# Redesigning a nanobody against a bacterial zinc ribbon protein

The target, a putative zinc ribbon domain-containing protein from bacteria: MDFCQSCGMPLENPGDHGTGSDGGIDNDYWCHCLVAGRFTEPDITMEEMIDKVVGYMENHADIPKGQARPMLVTFMPTLKRWKGEGYFPPTLKHKN

The starting nanobody: EVQLVESGGGLVQAGGSLRLSCVASGITVSGRFMAWYRQPPGNERDWVATIGSSITNYADSVKGRFTVSRDNAKNTLYLQMNSLEPEDTATYYCWDYSSNIWGQGTLVTVSS

A model of the two together, with the target as the first chain:
């Protein structure tokens, strides 16, 4: 079970994934959130992202007006981008 | 195919308790962002509680009375409802964020 660690969009298909700085598929972010290792909206705040996702969910997820935000204010801060972990480029790890 | 099936609803007197279950198939509940909503008769569906990997949150109207939890071995989400009030009367639904799948609902009626 995977979500975009910026906006919370489910990552169900290979084409949903963003790309890292090495051009490879990123496992943490949506294709419209991370391109070539850079966030597409680098200056957006968490509160602004919550506002965008609320609008999307209330139009597409059969959630009544006003009922998505309470859930999202719980969810959004748990994502890597917003708890300070962000995107880390692929690096060579310690040999075994 | 993702399916969520709620159960445990029924008639209960004010002050009583019920535990609702949401049995999942097609997904594993462990670590998933899931929620309970309720729809009072003639009203919109209202958020009740959210459970994520390490956090929970509740609507103010149920805080301190309701507890959301999960049993990963049974692939089941629970809503423990204590100190029930007539205003808690509703059809209760579980919902999975990633799949955007709702259960069919279970009716809870709280009589005075």
């Amino acid at each position: 079970m995977d979500f975009c660690q910026s906006c919370g969009m489910p990552l169900e298909n290979p084409g949903d994934h963003g790309t890292g700085s090495d051009g490879g598929i990123d496992n943490d972010y949506w294709c419209h959130c991370l391109v070539a290792g850079r966030f597409t909206e680098p200056d957006i705040t968490m509160e602004e992202m919550i506002d965008k996702v609320v609008g999307y969910m209330e139009n597409h997820a059969d959630i009544p007006k006003g009922q998505a935000r309470p859930m999202l204010v719980t969810f959004m801060p748990t994502l890597k981008r917003w708890k300070g972990e962000g995107y880390f480029p692929p690096t060579l790890k310690h040999k075994n | 195919e993702v399916q969520l099936v709620e159960s445990g609803g029924g008639l209960v007197q004010a002050g009583g308790s019920l535990r609702l279950s949401c049995v999942a198939s097609g997904i594993t509940v462990s670590g998933r962002f899931m929620a309970w909503y309720r729809q009072p008769p003639g009203n919109e569906r209202d958020w009740v509680a959210t459970i994520g990997s390490s956090i929970t949150n509740y609507a103010d109207s149920v805080k301190g009375r309701f507890t959301v939890s999960r049993d990963n071995a049974k692939n089941t989400l629970y809503l423990q409802m204590n100190s029930l009030e007539p205003e808690d009367t509703a059809t209760y639904y579980c919902w999975d964020y990633s799949s955007n799948i709702w259960g069919q609902g279970t009716l809870v009626t709280v009589s005075s």

Residues are numbered sequentially along each chain, not by an antibody scheme. The site on the target combines a helical surface, which includes Met57, Gln67, Met71, Thr74 and Phe75, with loop residues around Gly8 and Ile63. The nanobody meets it with its framework and its three binding loops, CDR1, CDR2 and CDR3.

Every structure here, and every gain or loss in binding, is computed rather than measured. Each variant is made from the best design so far, called the parent, and compared with it.

## The surface around target Met71

Does leucine in place of Phe33, in CDR1, improve the fit to the target? Yes, predicted binding improves. The phenylalanine lies against target Met71 and Phe75, and leucine keeps both while also touching target Phe3. A smaller, more flexible hydrophobic side chain may settle among these residues more easily than a rigid ring. This variant becomes the parent.

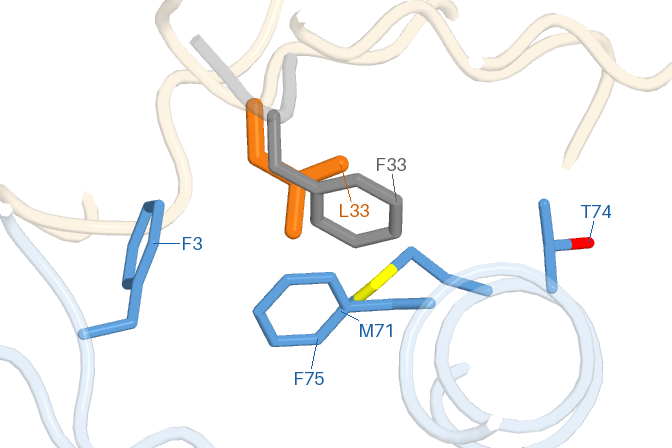
Leucine (orange) in place of Phe33 (gray), with target Phe3, Met71, Thr74 and Phe75 in blue. Each close-up shows one of several predicted models, with close polar atoms joined by dashes; the description keeps to bonds found in a majority of the models.

Could serine in place of Thr50, in CDR2, boost affinity? No, it is predicted to reduce binding. The threonine rests on target Met71, while the variant cannot be placed reliably on the target. Serine keeps the hydroxyl but lacks the methyl group, which suggests that nonpolar contact matters here.

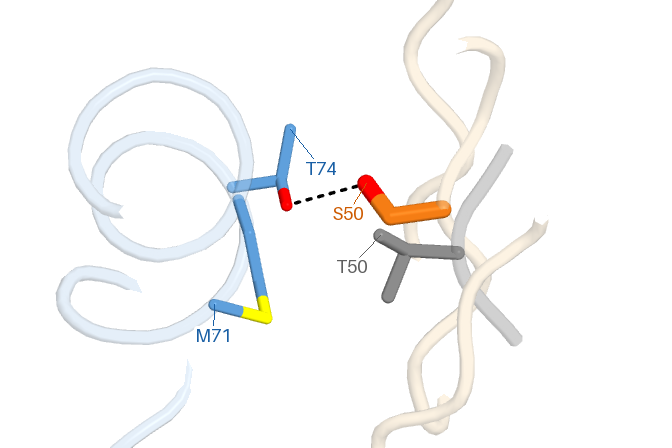
Serine in place of Thr50, with target Met71 and Thr74.

Would serine in place of Leu33 make the binder worse or better? Much worse, by prediction. Leucine touches target Phe3, Met71 and Phe75, and no dependable binding mode emerges without it. Serine is probably too short and polar to cover those oily side chains.

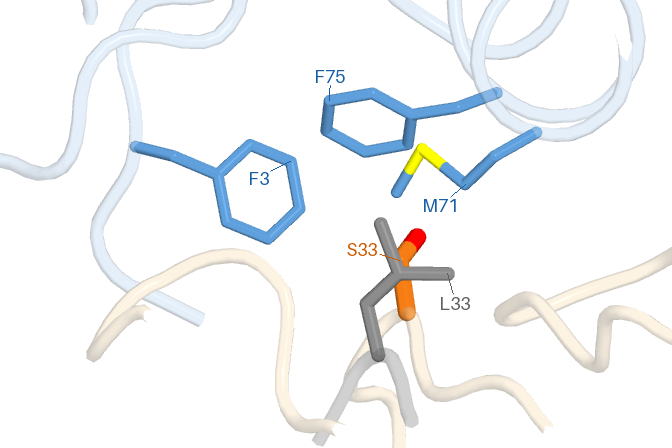
Serine in place of Leu33, with target Phe3, Met71 and Phe75.

Do lysine in place of Arg32 and glutamine in place of Leu33 hold the target more firmly than the parent does? No, far less firmly in the model, which leaves the variant's position uncertain. CDR1's Arg32 has no lasting contact in this parent, whereas Leu33 sits in a hydrophobic patch. A polar amide in that patch is the likelier culprit, though the pair does not separate the effects.

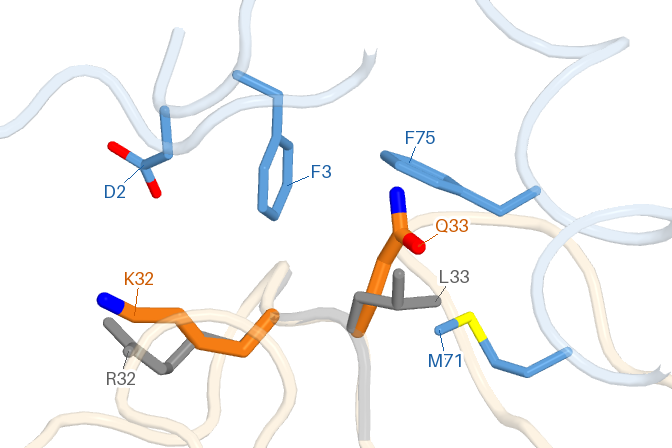
Lysine in place of Arg32 and glutamine in place of Leu33, laid onto the parent's pose, with target Asp2, Phe3, Met71 and Phe75.

Is the variant with asparagine in place of Thr50 predicted to bind more strongly? No, it appears to bind far more weakly, and its docking is unresolved. Asparagine offers an amide where threonine meets target Met71. As with serine, greater polarity seems a poor match for that methionine.

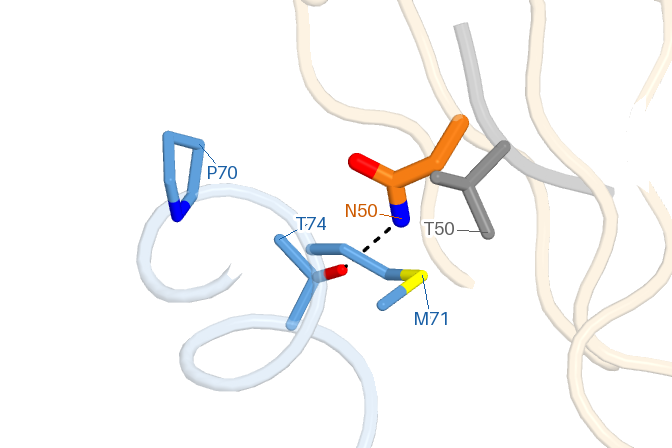
Asparagine in place of Thr50, with target Pro70, Met71 and Thr74.

## CDR3 and the neighboring loops

Does phenylalanine in place of Tyr97, in CDR3, improve complementarity? No, predicted binding worsens, with no trustworthy model of the complex. The tyrosine contacts target Phe3, Gly8, Pro10, Met57, Met71 and Phe75, and hydrogen bonds to the Gly8 backbone. Phenylalanine lacks only the hydroxyl, so the loss of that bond is a plausible cause.

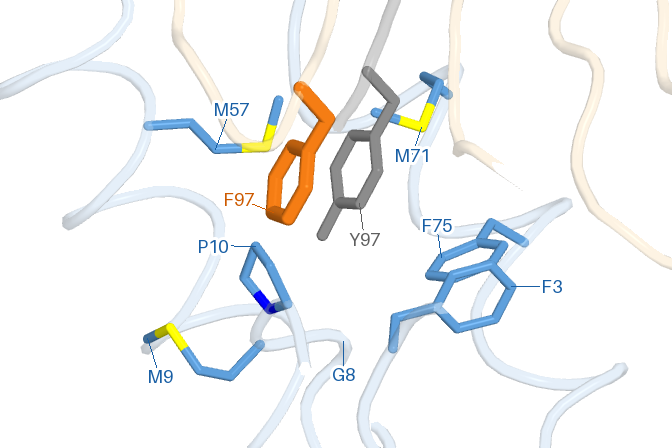
Phenylalanine in place of Tyr97, with target Phe3, Gly8, Pro10, Met57, Met71 and Phe75.

Could glutamine in place of Tyr97 raise affinity? No, it is expected to reduce binding sharply, and the variant finds no clear seat. Glutamine can form hydrogen bonds, but it has no broad ring to lay against the target's methionines and phenylalanines. A polar tip alone seems insufficient.

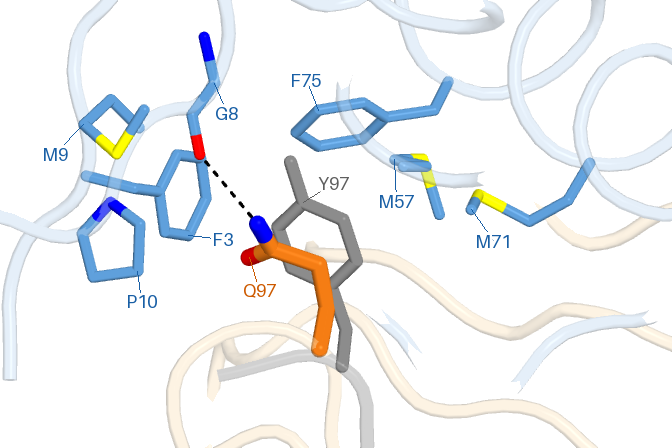
Glutamine in place of Tyr97, with target Phe3, Gly8, Met57 and Phe75.

Hypothetically, would isoleucine in place of Leu33, back in CDR1, be worse or better? Worse, the calculation suggests, and it gives no firm orientation. The two residues match in size and are similarly hydrophobic, but isoleucine branches nearer the backbone. Fitting against target Phe3, Met71 and Phe75 therefore seems to depend on shape as well.

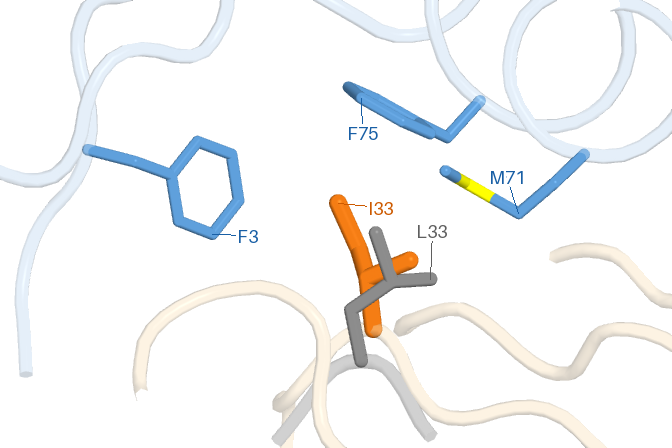
Isoleucine in place of Leu33, with target Phe3, Met71 and Phe75.

What about asparagine in place of Ser98, in CDR3: is the target held more firmly? No, less firmly by prediction. The serine sits against target Pro10, while the variant's placement is doubtful. A larger side chain may be awkward here, but that contact alone does not explain the loss.

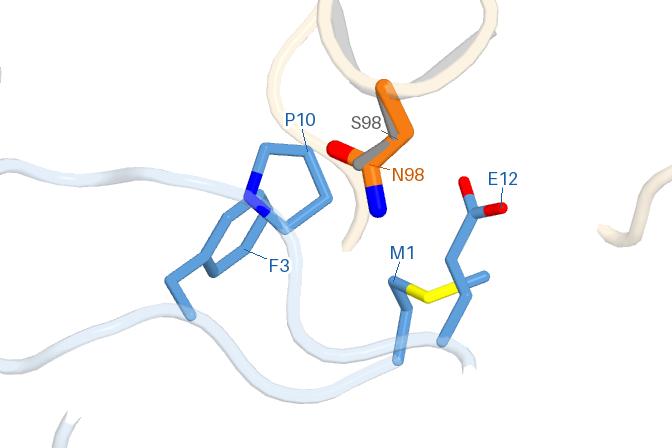
Asparagine in place of Ser98, with target Met1, Phe3, Pro10 and Glu12.

Is the variant with threonine in place of Ile55 and phenylalanine in place of Trp95 predicted to bind more strongly? No, it appears far weaker and yields no convincing complex. In the parent, CDR2's Ile55 covers target Thr74 and Thr78, while CDR3's Trp95 spans target Met57, Ile63 and Met71. Both swaps remove nonpolar surface, so either or both could be responsible.

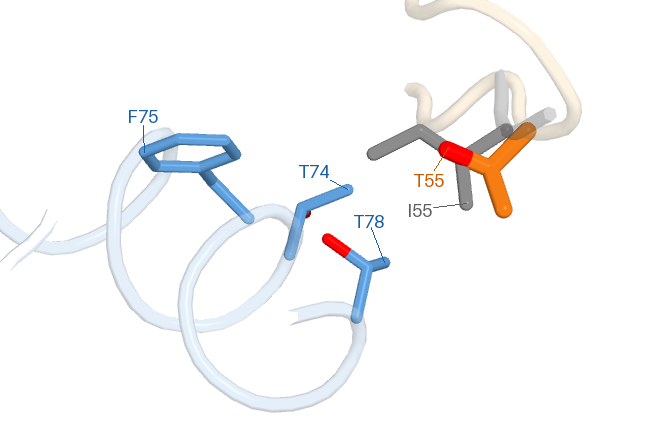
Threonine in place of Ile55, laid onto the parent's pose, with target Thr74, Phe75 and Thr78.

Does leucine in place of Tyr97 give a better fit? No, computed binding worsens greatly, and the binding mode is unclear. Leucine is hydrophobic, but it lacks both the flat ring and a hydroxyl to reach the backbone of target Gly8. Its larger loss compared with phenylalanine suggests that the ring itself contributes.

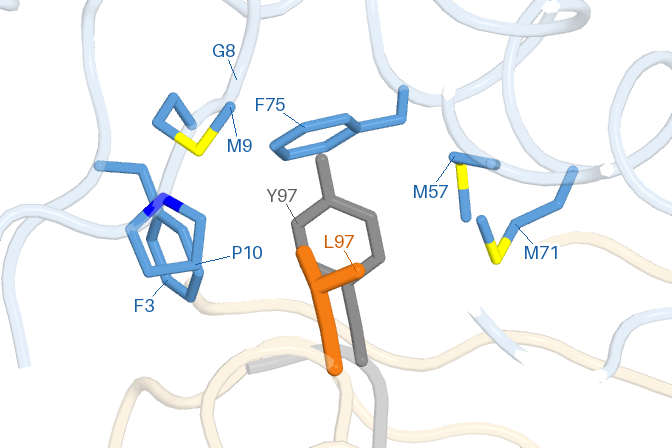
Leucine in place of Tyr97, with target Phe3, Gly8, Met57 and Met71.

Could asparagine in place of Tyr97, with glycine in place of Ser98, boost affinity? No, the pair is predicted to reduce binding steeply, leaving no reliable arrangement. It removes the ring that bridges the target's loop and helices, along with the side chain beside target Pro10. Losing tyrosine could be enough, although glycine may also loosen CDR3.

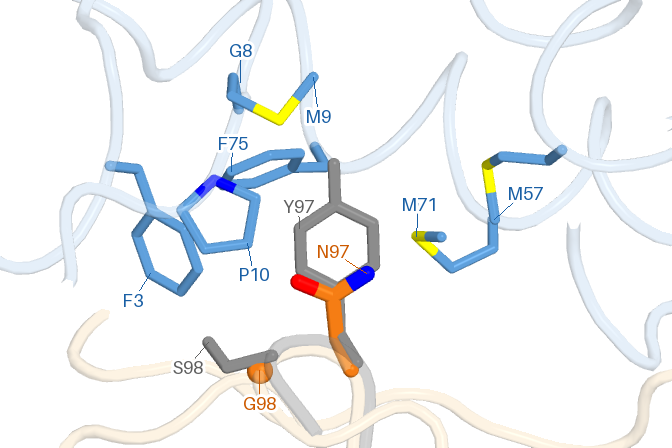
Asparagine in place of Tyr97 and glycine in place of Ser98, laid onto the parent's pose, with target Phe3, Gly8, Pro10 and Met57.

Would glycine in place of Tyr97 make binding worse or better? Much worse in the model, which cannot settle on a complex. Glycine has no side chain to pack among target Phe3, Met57 and Phe75 or to bond with target Gly8, so it presumably leaves that space unfilled.

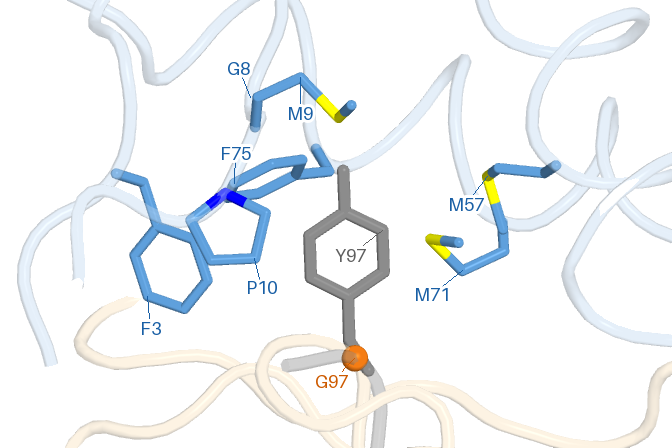
Glycine in place of Tyr97, with target Phe3, Gly8, Met57 and Phe75.

## The surface around target Thr74 and Phe75

Do asparagine in place of Gly31 and methionine in place of Thr50 leave the target bound more firmly? Yes, more firmly by prediction. Position 31, in CDR1, makes no steady contact before or after. Methionine keeps threonine's contact with target Met71 and extends to target Thr74, while framework Tyr37 gains a contact with target Ile63.

A longer nonpolar side chain at position 50 would fit the earlier losses with serine and asparagine. Neither swap is tested alone, however, so the gain belongs to the pair. Both carry forward into the new parent.

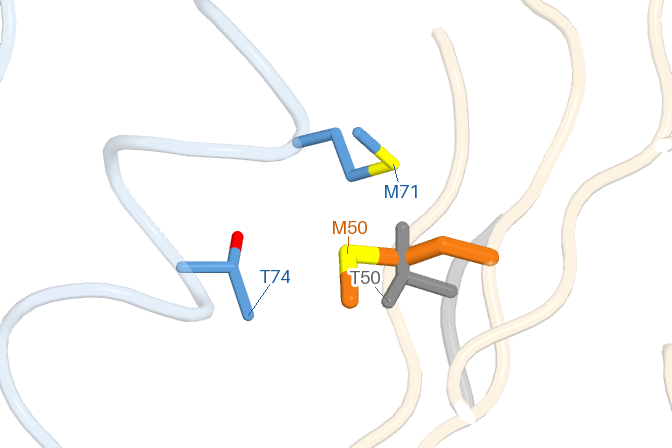
Methionine in place of Thr50, with target Met71 and Thr74.

Is the variant with tyrosine in place of Leu33 and histidine in place of Ser99 predicted to bind more strongly? No, it appears far weaker, with no credible docking. In this parent Leu33 touches target Phe75, and CDR3's Ser99 has no persistent contact. A ring at position 33 may be too bulky, as the original phenylalanine hints, but histidine could share the blame.

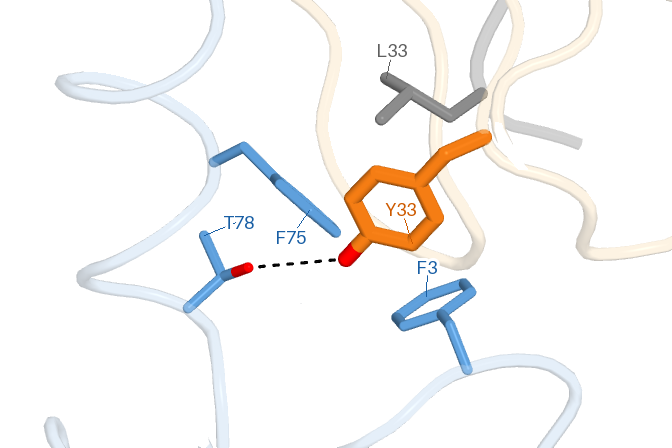
Tyrosine in place of Leu33, with target Phe3, Phe75 and Thr78.

Does leucine in place of Asn57, in CDR2, improve complementarity? No, predicted binding worsens. Asparagine both touches target Thr74 and hydrogen bonds to it. Leucine touches target Thr74 and Phe75 but cannot make the bond.

The neighbors shift too. Binder Trp47 gains packing on target Met71 and Thr74 but loses its backbone hydrogen bond to target Gln67. Binder Met50 trades target Thr74 for Phe75, and binder Ile55 also loses Thr74. The new nonpolar contacts apparently do not make up for what is lost.

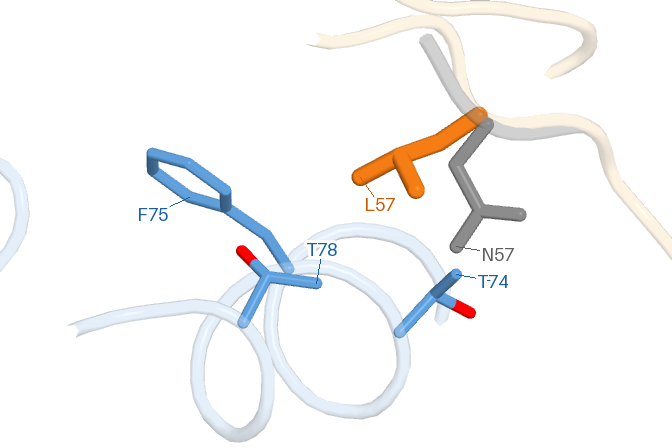
Leucine in place of Asn57, with the parent laid onto the new pose, beside target Thr74, Phe75 and Thr78.

## CDR3 between target Pro10 and Ala61

Could lysine in place of Ser98 boost affinity? No, it is expected to reduce binding. Serine here touches target Met1 and Pro10, while lysine keeps Pro10 and exchanges Met1 for Glu12. Elsewhere, binder Tyr37 loses target Ile63, and binder Asn100 loses its hydrogen bond to the backbone of target His60. Opposite charges look attractive, but the long side chain may nudge the binder away from better contacts.

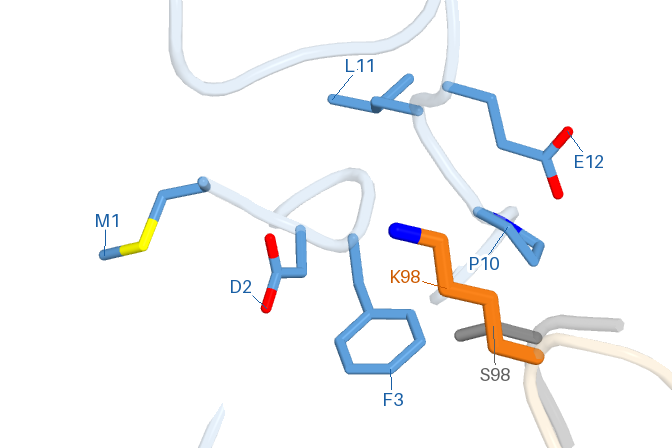
Lysine in place of Ser98, with target Met1, Pro10 and Glu12.

Would lysine in place of Arg32, with arginine in place of Tyr97, be worse or better? Far worse by prediction, and the variant's position is undetermined. Arg32 only grazes target Met1, whereas Tyr97 has extensive packing and its bond to target Gly8. A charge in those largely nonpolar surroundings is the more probable cause, though the swaps are not separated.

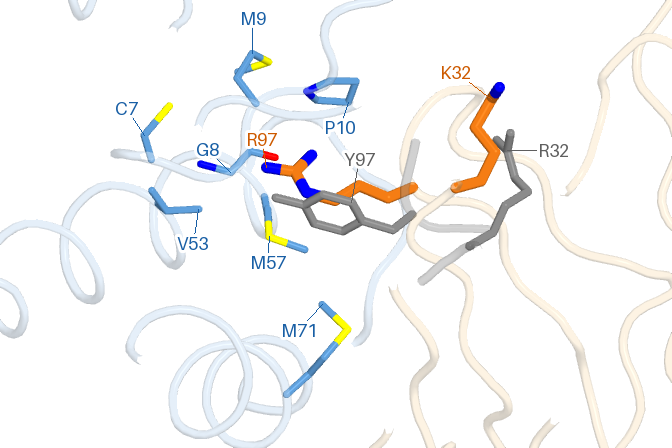
Lysine in place of Arg32 and arginine in place of Tyr97, with target Cys7, Gly8, Val53, Met57 and Met71.

Does phenylalanine in place of Asn100, in CDR3, hold the target more firmly? Yes, more firmly in the model. Asparagine touches target Ala61 and hydrogen bonds to the backbone of target His60. The ring gives up that bond but lies across target Tyr56, Met57, His60 and Ala61. Binder Trp95 also gains target Ala61, while binder Tyr97 loses target Pro10. Here the broader packing seems to outweigh a hydrogen bond, and the swap is kept.

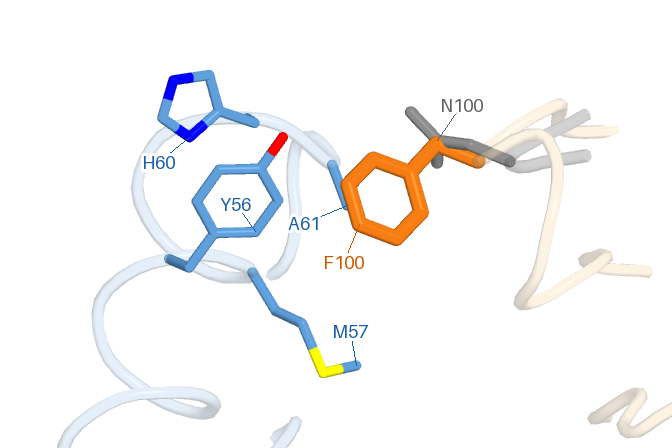
Phenylalanine in place of Asn100, with target Tyr56, Met57, His60 and Ala61.

## What the predictions favor

The best design overall carries asparagine in place of Gly31, leucine in place of Phe33, methionine in place of Thr50 and phenylalanine in place of Asn100. It is predicted to bind far better than the starting nanobody, with moderate confidence in the modelled interface.

Its sequence: EVQLVESGGGLVQAGGSLRLSCVASGITVSNRLMAWYRQPPGNERDWVAMIGSSITNYADSVKGRFTVSRDNAKNTLYLQMNSLEPEDTATYYCWDYSSFIWGQGTLVTVSS

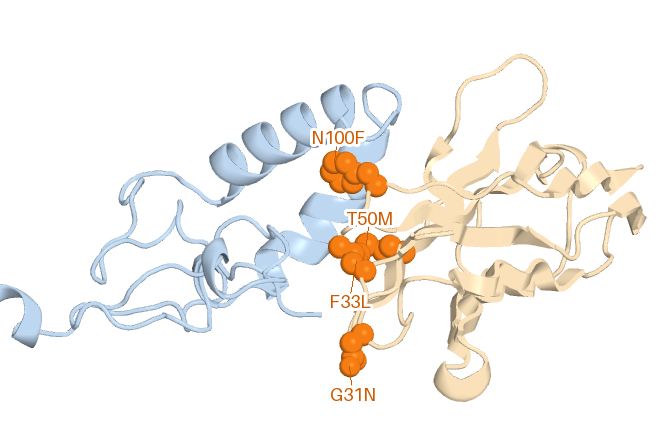
The whole final complex, with the target in pale blue, the binder in pale orange and the side chains that differ from the start as orange spheres.

The predictions favor well-shaped hydrophobic cover over target Met57, Met71 and Phe75. On the binder, that means leucine at position 33, tyrosine at 97 with its bond to target Gly8, and phenylalanine at 100 against target Tyr56 and His60. Methionine at 50 also appears suitable, though it is tested only alongside Asn31. Binder Ile55 and Trp95 seem worth keeping, on the evidence of their joint replacement.

Around that core, the models favor asparagine at binder position 57 to bond with target Thr74, and a small serine at 98 beside target Pro10. Framework Tyr37, Trp47 and Trp102 add hydrogen bonds at target Gln67 and Ala61, although these binder positions are never varied.

The swaps to avoid, by these predictions, are polar residues at binder position 33, serine or asparagine at 50, bulkier side chains at 98 and any of the tested replacements for Tyr97. Added hydrophobicity is no general remedy: it is favored at position 100, but at 57 and 97 the hydrogen-bonding side chain fares better.